Q: The target is a chromo domain-containing protein from Fusarium: MAANNQNNQQFEIDCFVCHRVNRRERTVEILVKWADHSEPTWEPEAVLQETADRTLYDYWSDRGGRGRATRLREYHVFRILAKGWNRGQWRFHCQWVGYSTSGDDTTWEPESKVKRIAPAAVAEWDASQAATNRASANQNAPAVNP

The starting minibinder is: MDEEEKEVAADRLLRLFLPGLLRGNIELEEEFFESGKADKIAEEVKKREFKNKASMASFVRKEIERLLAED

The predicted pose of the binder on its target:
Amino acid sequence: MAANNQNNQQFEIDCFVCHRVNRRERTVEILVKWADHSEPTWEPEAVLQETADRTLYDYWSDRGGRGRATRLREYHVFRILAKGWNRGQWRFHCQWVGYSTSGDDTTWEPESKVKRIAPAAVAEWDASQAATNRASANQNAPAVNP
Amino acid sequence: MDEEEKEVAADRLLRLFLPGLLRGNIELEEEFFESGKADKIAEEVKKREFKNKASMASFVRKEIERLLAED
Repeated sequence: MAANNQNNQQFEIDCFVCHRVNRRERTVEILVKWADHSEPTWEPEAVLQETADRTLYDYWSDRGGRGRATRLREYHVFRILAKGWNRGQWRFHCQWVGYSTSGDDTTWEPESKVKRIAPAAVAEWDASQAATNRASANQNAPAVNP
Repeated sequence: MDEEEKEVAADRLLRLFLPGLLRGNIELEEEFFESGKADKIAEEVKKREFKNKASMASFVRKEIERLLAED
């Protein structure tokens, strides 16, 4: 590939080298080695989860799990997967930064909590539901909680 | 990826990058959106085709850094 990274900024990842933890923000950056051999760069974990999630999960697995590798105890919502009535109240099914969508890695959190800690994720969820409702407007509206 | 999908993806990438780049300063993050800088980046993303999400993310990061450096 001629003109790596100089012509079109199309970057392929070779590997994740190491990580660093921001204790104040409770976030992680990963040093990425690029396939075109450009200088490695520090990238936010959440961006890598968006662009290369399998590589991220393998990286943590190889290090004995994200919790052991980072010692972080508080997590950021990566994405809302679903909304439902669960254990007496409305809850969001949350995927967490650094963790997969599997049932062992996700949780059902109270709606009020998620609105407080991750308002952007809730806005994204609401927008996706509005689009789904418009697509189905030709029939009886699906049962959608308020 | 159509223009609406690109705009949504660009907004998400901005929200994933800015906290680290602005060291958690919420006022600067809000200013980035209110000043129209985020809209400029979204427009540039819509004009381009990207091989994959990583290419789009790299472009978005470079554009953030460029706009921050203009000040």

How does it sit on the target?

A: All structures and binding outcomes here are computed predictions, not measurements. On binder helix 1, Arg12 forms salt bridges with target Glu50 and Glu124, while Leu16 and Phe17 cover a patch around target Val47. Binder loop residue Lys51 pairs with target Glu12. On helix 4, Lys53 pairs with target Glu50, Ser58 lies against target Phe11, and Arg61 pairs with target Glu43.

Q: Binder Ser55, on helix 4, only grazes target Phe11. How does S55I look for binding?

A: Poor; predicted binding deteriorates, so the starting design remains the parent. No reliable pose emerges to explain why.

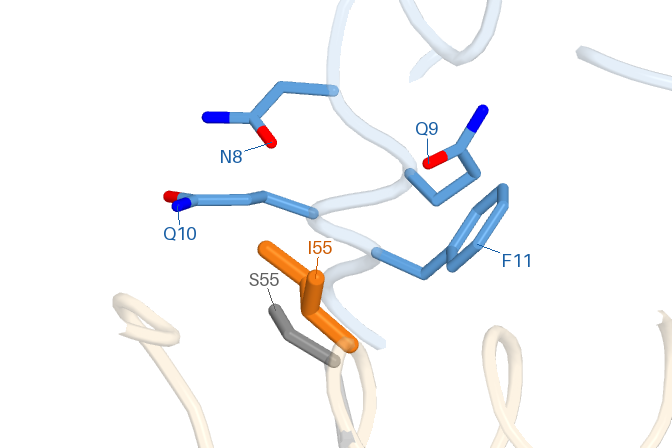
S55I overlaid on the parent's pose near target Gln10 and Phe11, with the old side chain gray, the new one orange and target residues blue. The close-ups each come from a single predicted structure, whose polar contacts are dashed; the text follows the consensus of the predictions, so the two can differ.

Q: Neighboring Ala54 brushes target Phe11 and Thr51. Up, down, or flat: how does A54M affect binding?

A: Up, in the prediction. Methionine packs against target Trp34, Glu43, Val47, Leu48 and Thr51, probably filling a largely hydrophobic space that alanine cannot reach. Although binder Lys53 loses its salt bridge, this design becomes the parent.

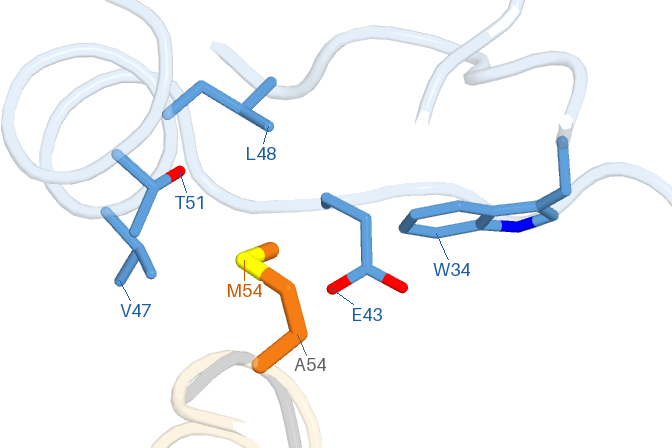
A54M among target Trp34, Glu43, Val47, Leu48 and Thr51, with the old binder overlaid on the new pose.

Q: Binder loop residue Asn52 hardly meets target Glu12. Is N52W a gain-of-affinity substitution?

A: No, it sharply reduces predicted affinity. The pose is uncertain, so a poor fit for the bulky ring is only a guess.

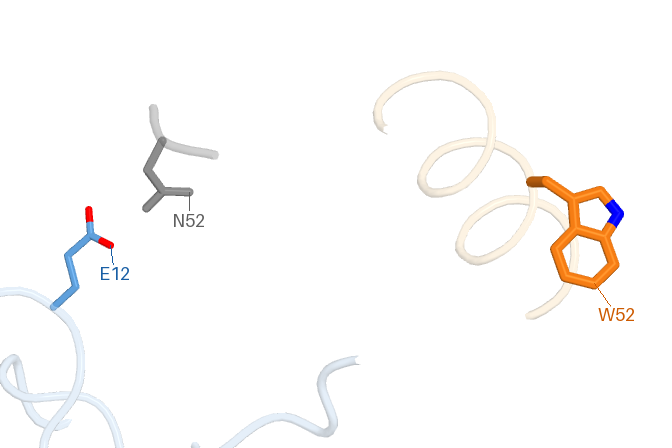
N52W overlaid on the parent's pose near target Glu12.

Q: In this parent, Ser58 has no consistent target contact. Should I expect S58R to leave binding intact, or change it?

A: Expect a large change for the better. Arginine lies against target Trp34, forms a salt bridge with Asp36 and hydrogen-bonds to Ser38, so its length and charge seem to suit this aromatic and acidic surface. The pose also shifts: binder Lys53 regains its salt bridge, and Met54 and Ser55 reach target Glu12. S58R joins A54M in the parent.

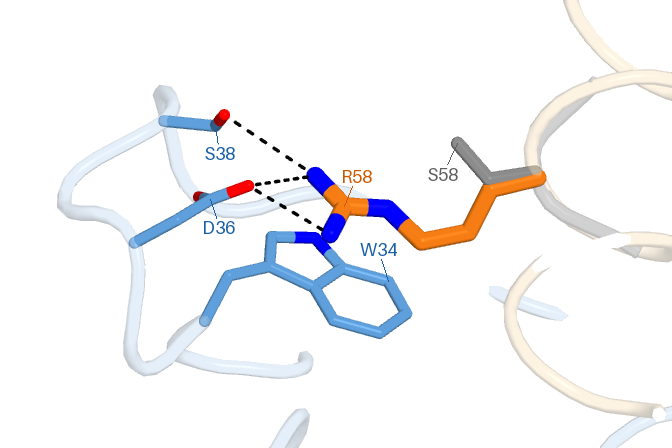
S58R beside target Trp34, Asp36 and Ser38, with the old binder overlaid on the new pose.

Q: Binder Phe17 rests on target Pro44 and Val47. Would you estimate that F17Y improves, impairs, or maintains binding?

A: It likely improves it greatly. The modelled ring keeps both contacts and adds packing and a hydrogen bond with target Glu43, though binder Ser55 loses its hydrogen bond to target Glu12. The hydroxyl apparently supplies a polar anchor without sacrificing hydrophobic fit. F17Y is carried forward too.

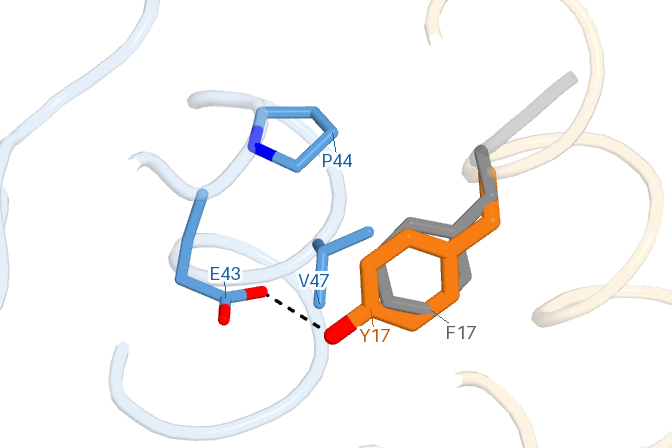
F17Y beside target Glu43, Pro44 and Val47.

Q: Binder Arg61 pairs with target Glu43 and hydrogen-bonds to the backbone of Trp42. How does R61Q look?

A: Very poor; computed binding falls steeply. Glutamine loses both interactions and only skims Glu43, while the pose shifts and binder Tyr17 and Met54 lose some packing. Arginine's reach and charge probably help hold the binder in position.

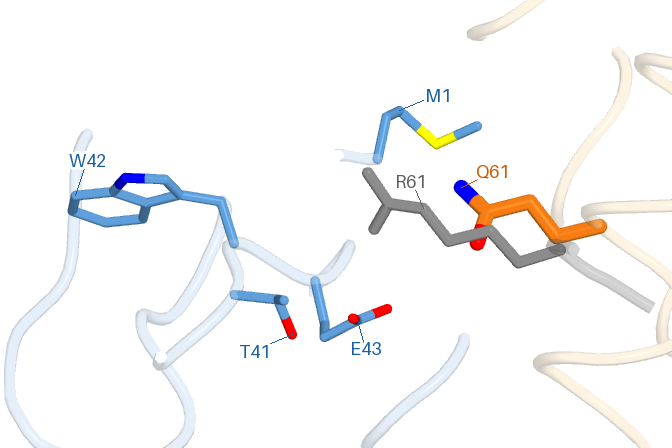
R61Q near target Thr41, Trp42 and Glu43.

Q: Gly20, on binder helix 1, makes no lasting contact. Does G20S send binding up, down, or leave it flat?

A: Flat, as modelled. Serine hydrogen-bonds to target Glu29 and touches Pro44, but these additions bring no clear benefit, and the parent keeps glycine.

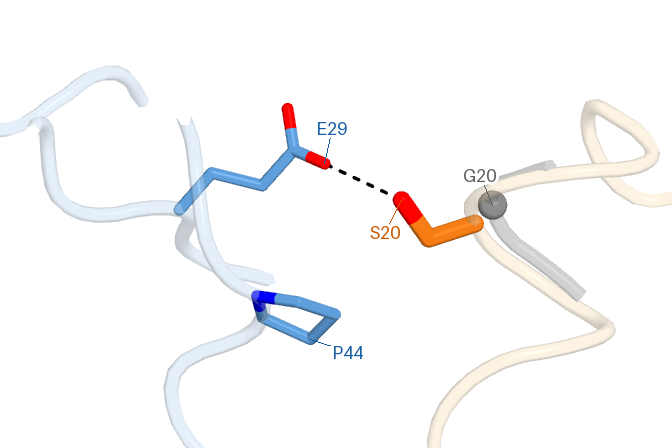
G20S near target Glu29 and Pro44.

Q: Binder Tyr17 hydrogen-bonds to target Glu43 and covers Pro44 and Val47. Does Y17K gain affinity?

A: No, predicted affinity drops a long way. Lysine forms a salt bridge with Glu43 and still touches Val47, but loses Pro44. A charge pair apparently cannot replace the ring's broad packing.

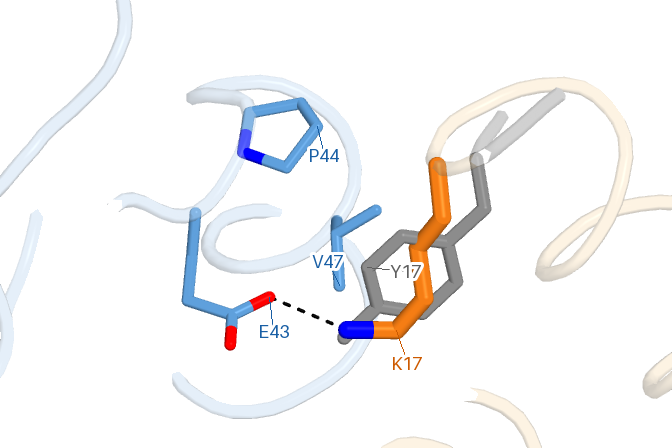
Y17K beside target Glu43, Pro44 and Val47.

Q: Binder Ser55 now just brushes target Glu12. Should S55Y leave binding intact, or change it?

A: Change it for the worse, by the prediction. Tyrosine packs against Glu12, but a large, mostly nonpolar side chain may be a poor neighbor for that acid, which would fit the isoleucine result too.

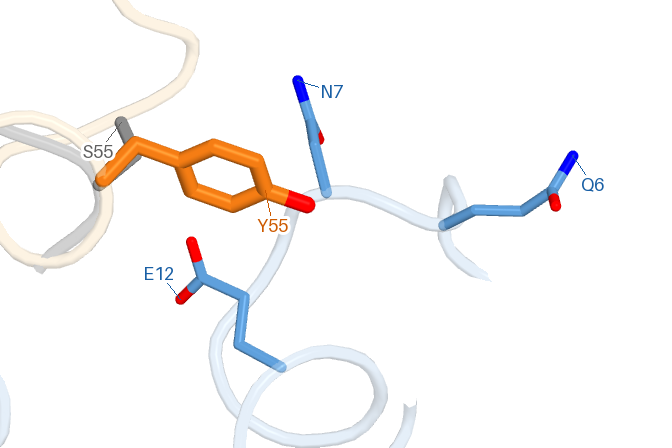
S55Y near target Gln6, Asn7 and Glu12.

Q: From that same lightly touching serine, estimate whether S55K improves, impairs, or maintains binding.

A: It likely maintains it. The modelled lysine packs against target Glu12 and forms a salt bridge. Its charge seems compatible, though the pairing may only repay the cost of displacing water. Ser55 stays.

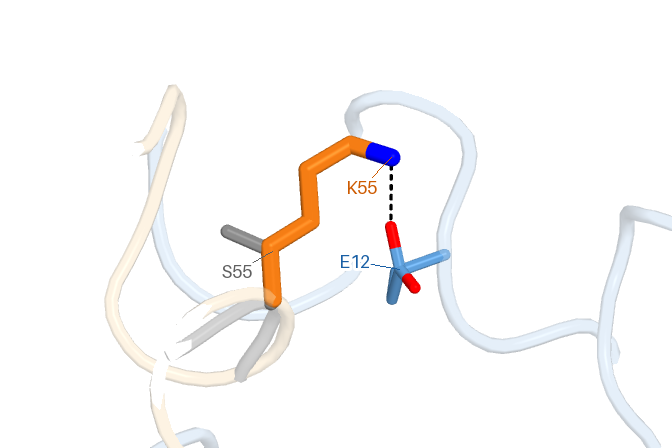
S55K beside target Glu12.

Q: Lys40, on binder helix 3, has no regular partner on the target. Up, down, or flat for K40E?

A: Predicted binding is flat. Glutamate finds no partner either, which probably explains why reversing the charge matters so little. The parent is unchanged.

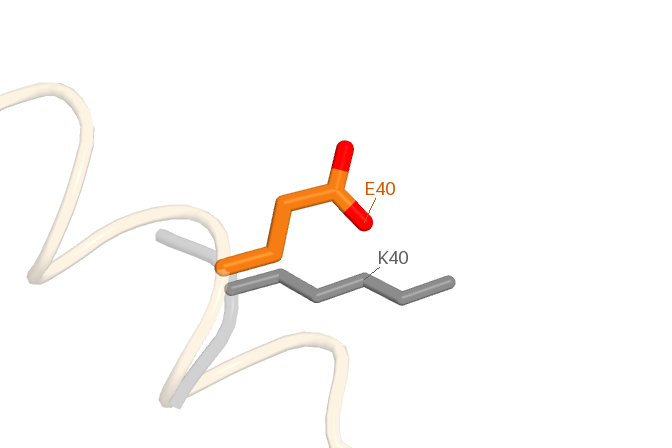
K40E, with no target residue close enough to draw.

Q: Binder Leu16 sits against target Ala46 and Val47. Is L16R a gain-of-affinity substitution?

A: No, it reduces computed affinity. Arginine keeps both contacts, reaches target Phe78 and hydrogen-bonds to its backbone. Placing a charge on this nonpolar patch may cost more than those additions return.

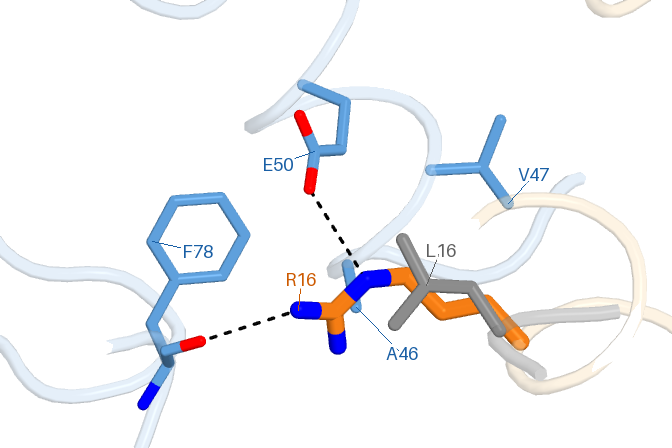
L16R near target Ala46, Val47, Glu50 and Phe78.

Q: Binder Lys53 pairs with target Glu50 and leans on Thr51. Should I expect K53T to change binding?

A: Expect it to stay intact. Threonine loses the salt bridge but keeps the Thr51 contact, and binder Asn52 gains a hydrogen bond to the backbone of target Asn8. The bridge may be dispensable, or its loss offset. The parent retains lysine.

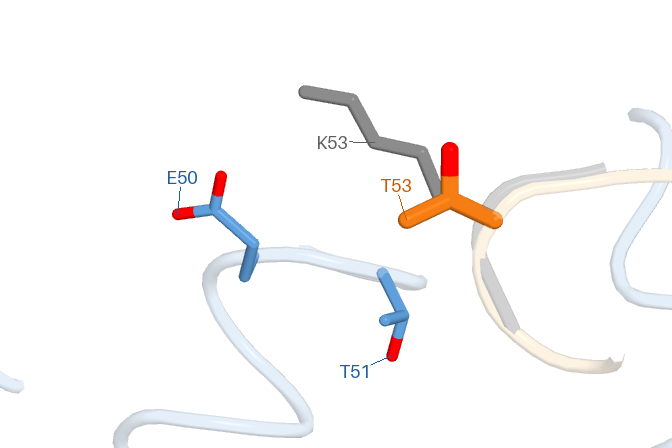
K53T beside target Glu50 and Thr51.

Q: Binder Arg12 bridges target Glu50 and Glu124 and hydrogen-bonds to the backbone of Phe78, close to the target's like-charged Arg79. What is your estimate for R12H?

A: It likely impairs binding. In the model, histidine hydrogen-bonds to both glutamates but loses the salt bridges and the backbone bond, presumably because it is shorter and mostly neutral.

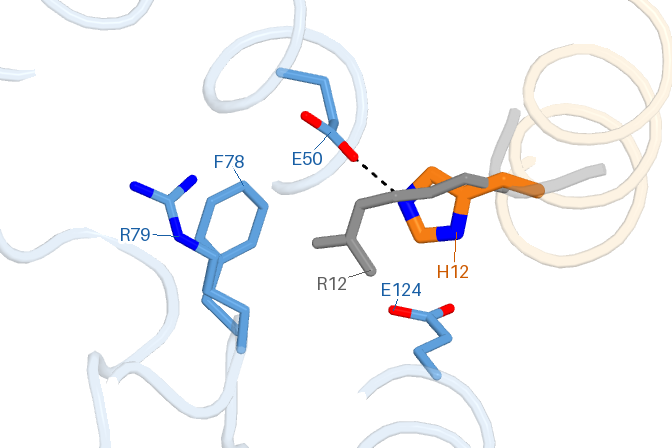
R12H among target Glu50, Phe78, Arg79 and Glu124.

Q: With Arg12 still bridging those glutamates in the parent, how does R12K look?

A: Unremarkable, with predicted binding about the same. Lysine preserves both salt bridges and the backbone bond to target Phe78, suggesting that a long, positive side chain is what counts. Arginine stays.

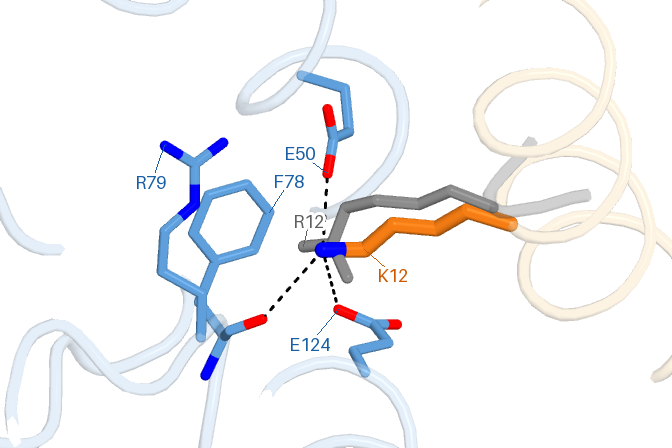
R12K among target Glu50, Phe78, Arg79 and Glu124.

Q: Leu13, on binder helix 1, makes only glancing contact with target Val47, Glu50 and Thr51. Up, down, or flat for L13K?

A: Far down, in the prediction. There is no dependable pose, so contacts cannot explain it. Leucine might support the binder's own hydrophobic packing.

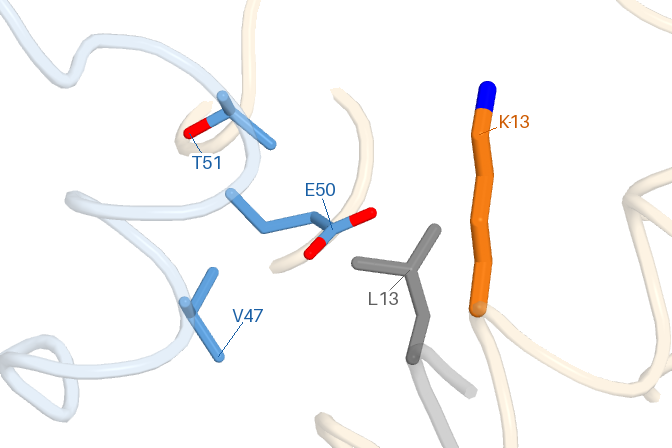
L13K overlaid on the parent's pose near target Val47, Glu50 and Thr51.

Q: Which design comes out best overall?

A: The one carrying A54M, S58R and F17Y, with a confidently modelled interface and far better predicted binding than the start: MDEEEKEVAADRLLRLYLPGLLRGNIELEEEFFESGKADKIAEEVKKREFKNKMSMARFVRKEIERLLAED

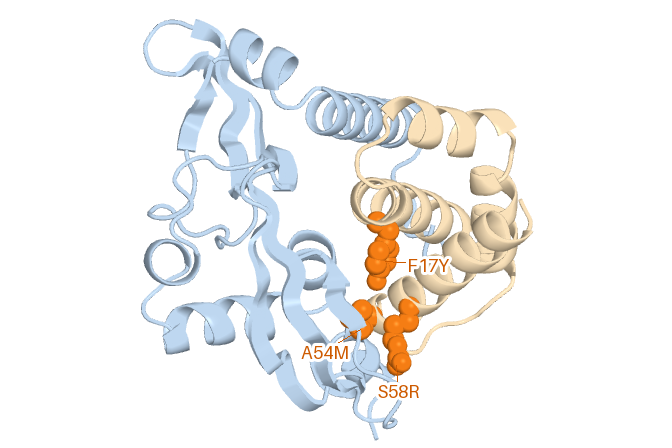
The final complex, with the target pale blue, the binder pale orange and the side chains from F17Y, A54M and S58R as orange spheres.

Q: What does this target want from a binder?

A: The predictions favor hydrophobic packing bordered by long, positive side chains. At the center, they favor binder Met54 against target Trp34 and Leu48, nonpolar Leu16 against target Ala46 and Val47, and Tyr17, whose ring covers target Pro44 while its hydroxyl reaches Glu43. Around these, they favor binder Arg58 by target Glu12, Trp34 and Asp36, Arg61 by target Trp42 and Glu43, and arginine or lysine at position 12 between target Glu50 and Glu124.

On the binder, they disfavor positive charge at 13, 16 or 17, bulky hydrophobic residues at 52 or 55, and shorter, neutral replacements at 12 or 61. An extra hydrogen bond or salt bridge alone, as with G20S or S55K, need not improve predicted binding.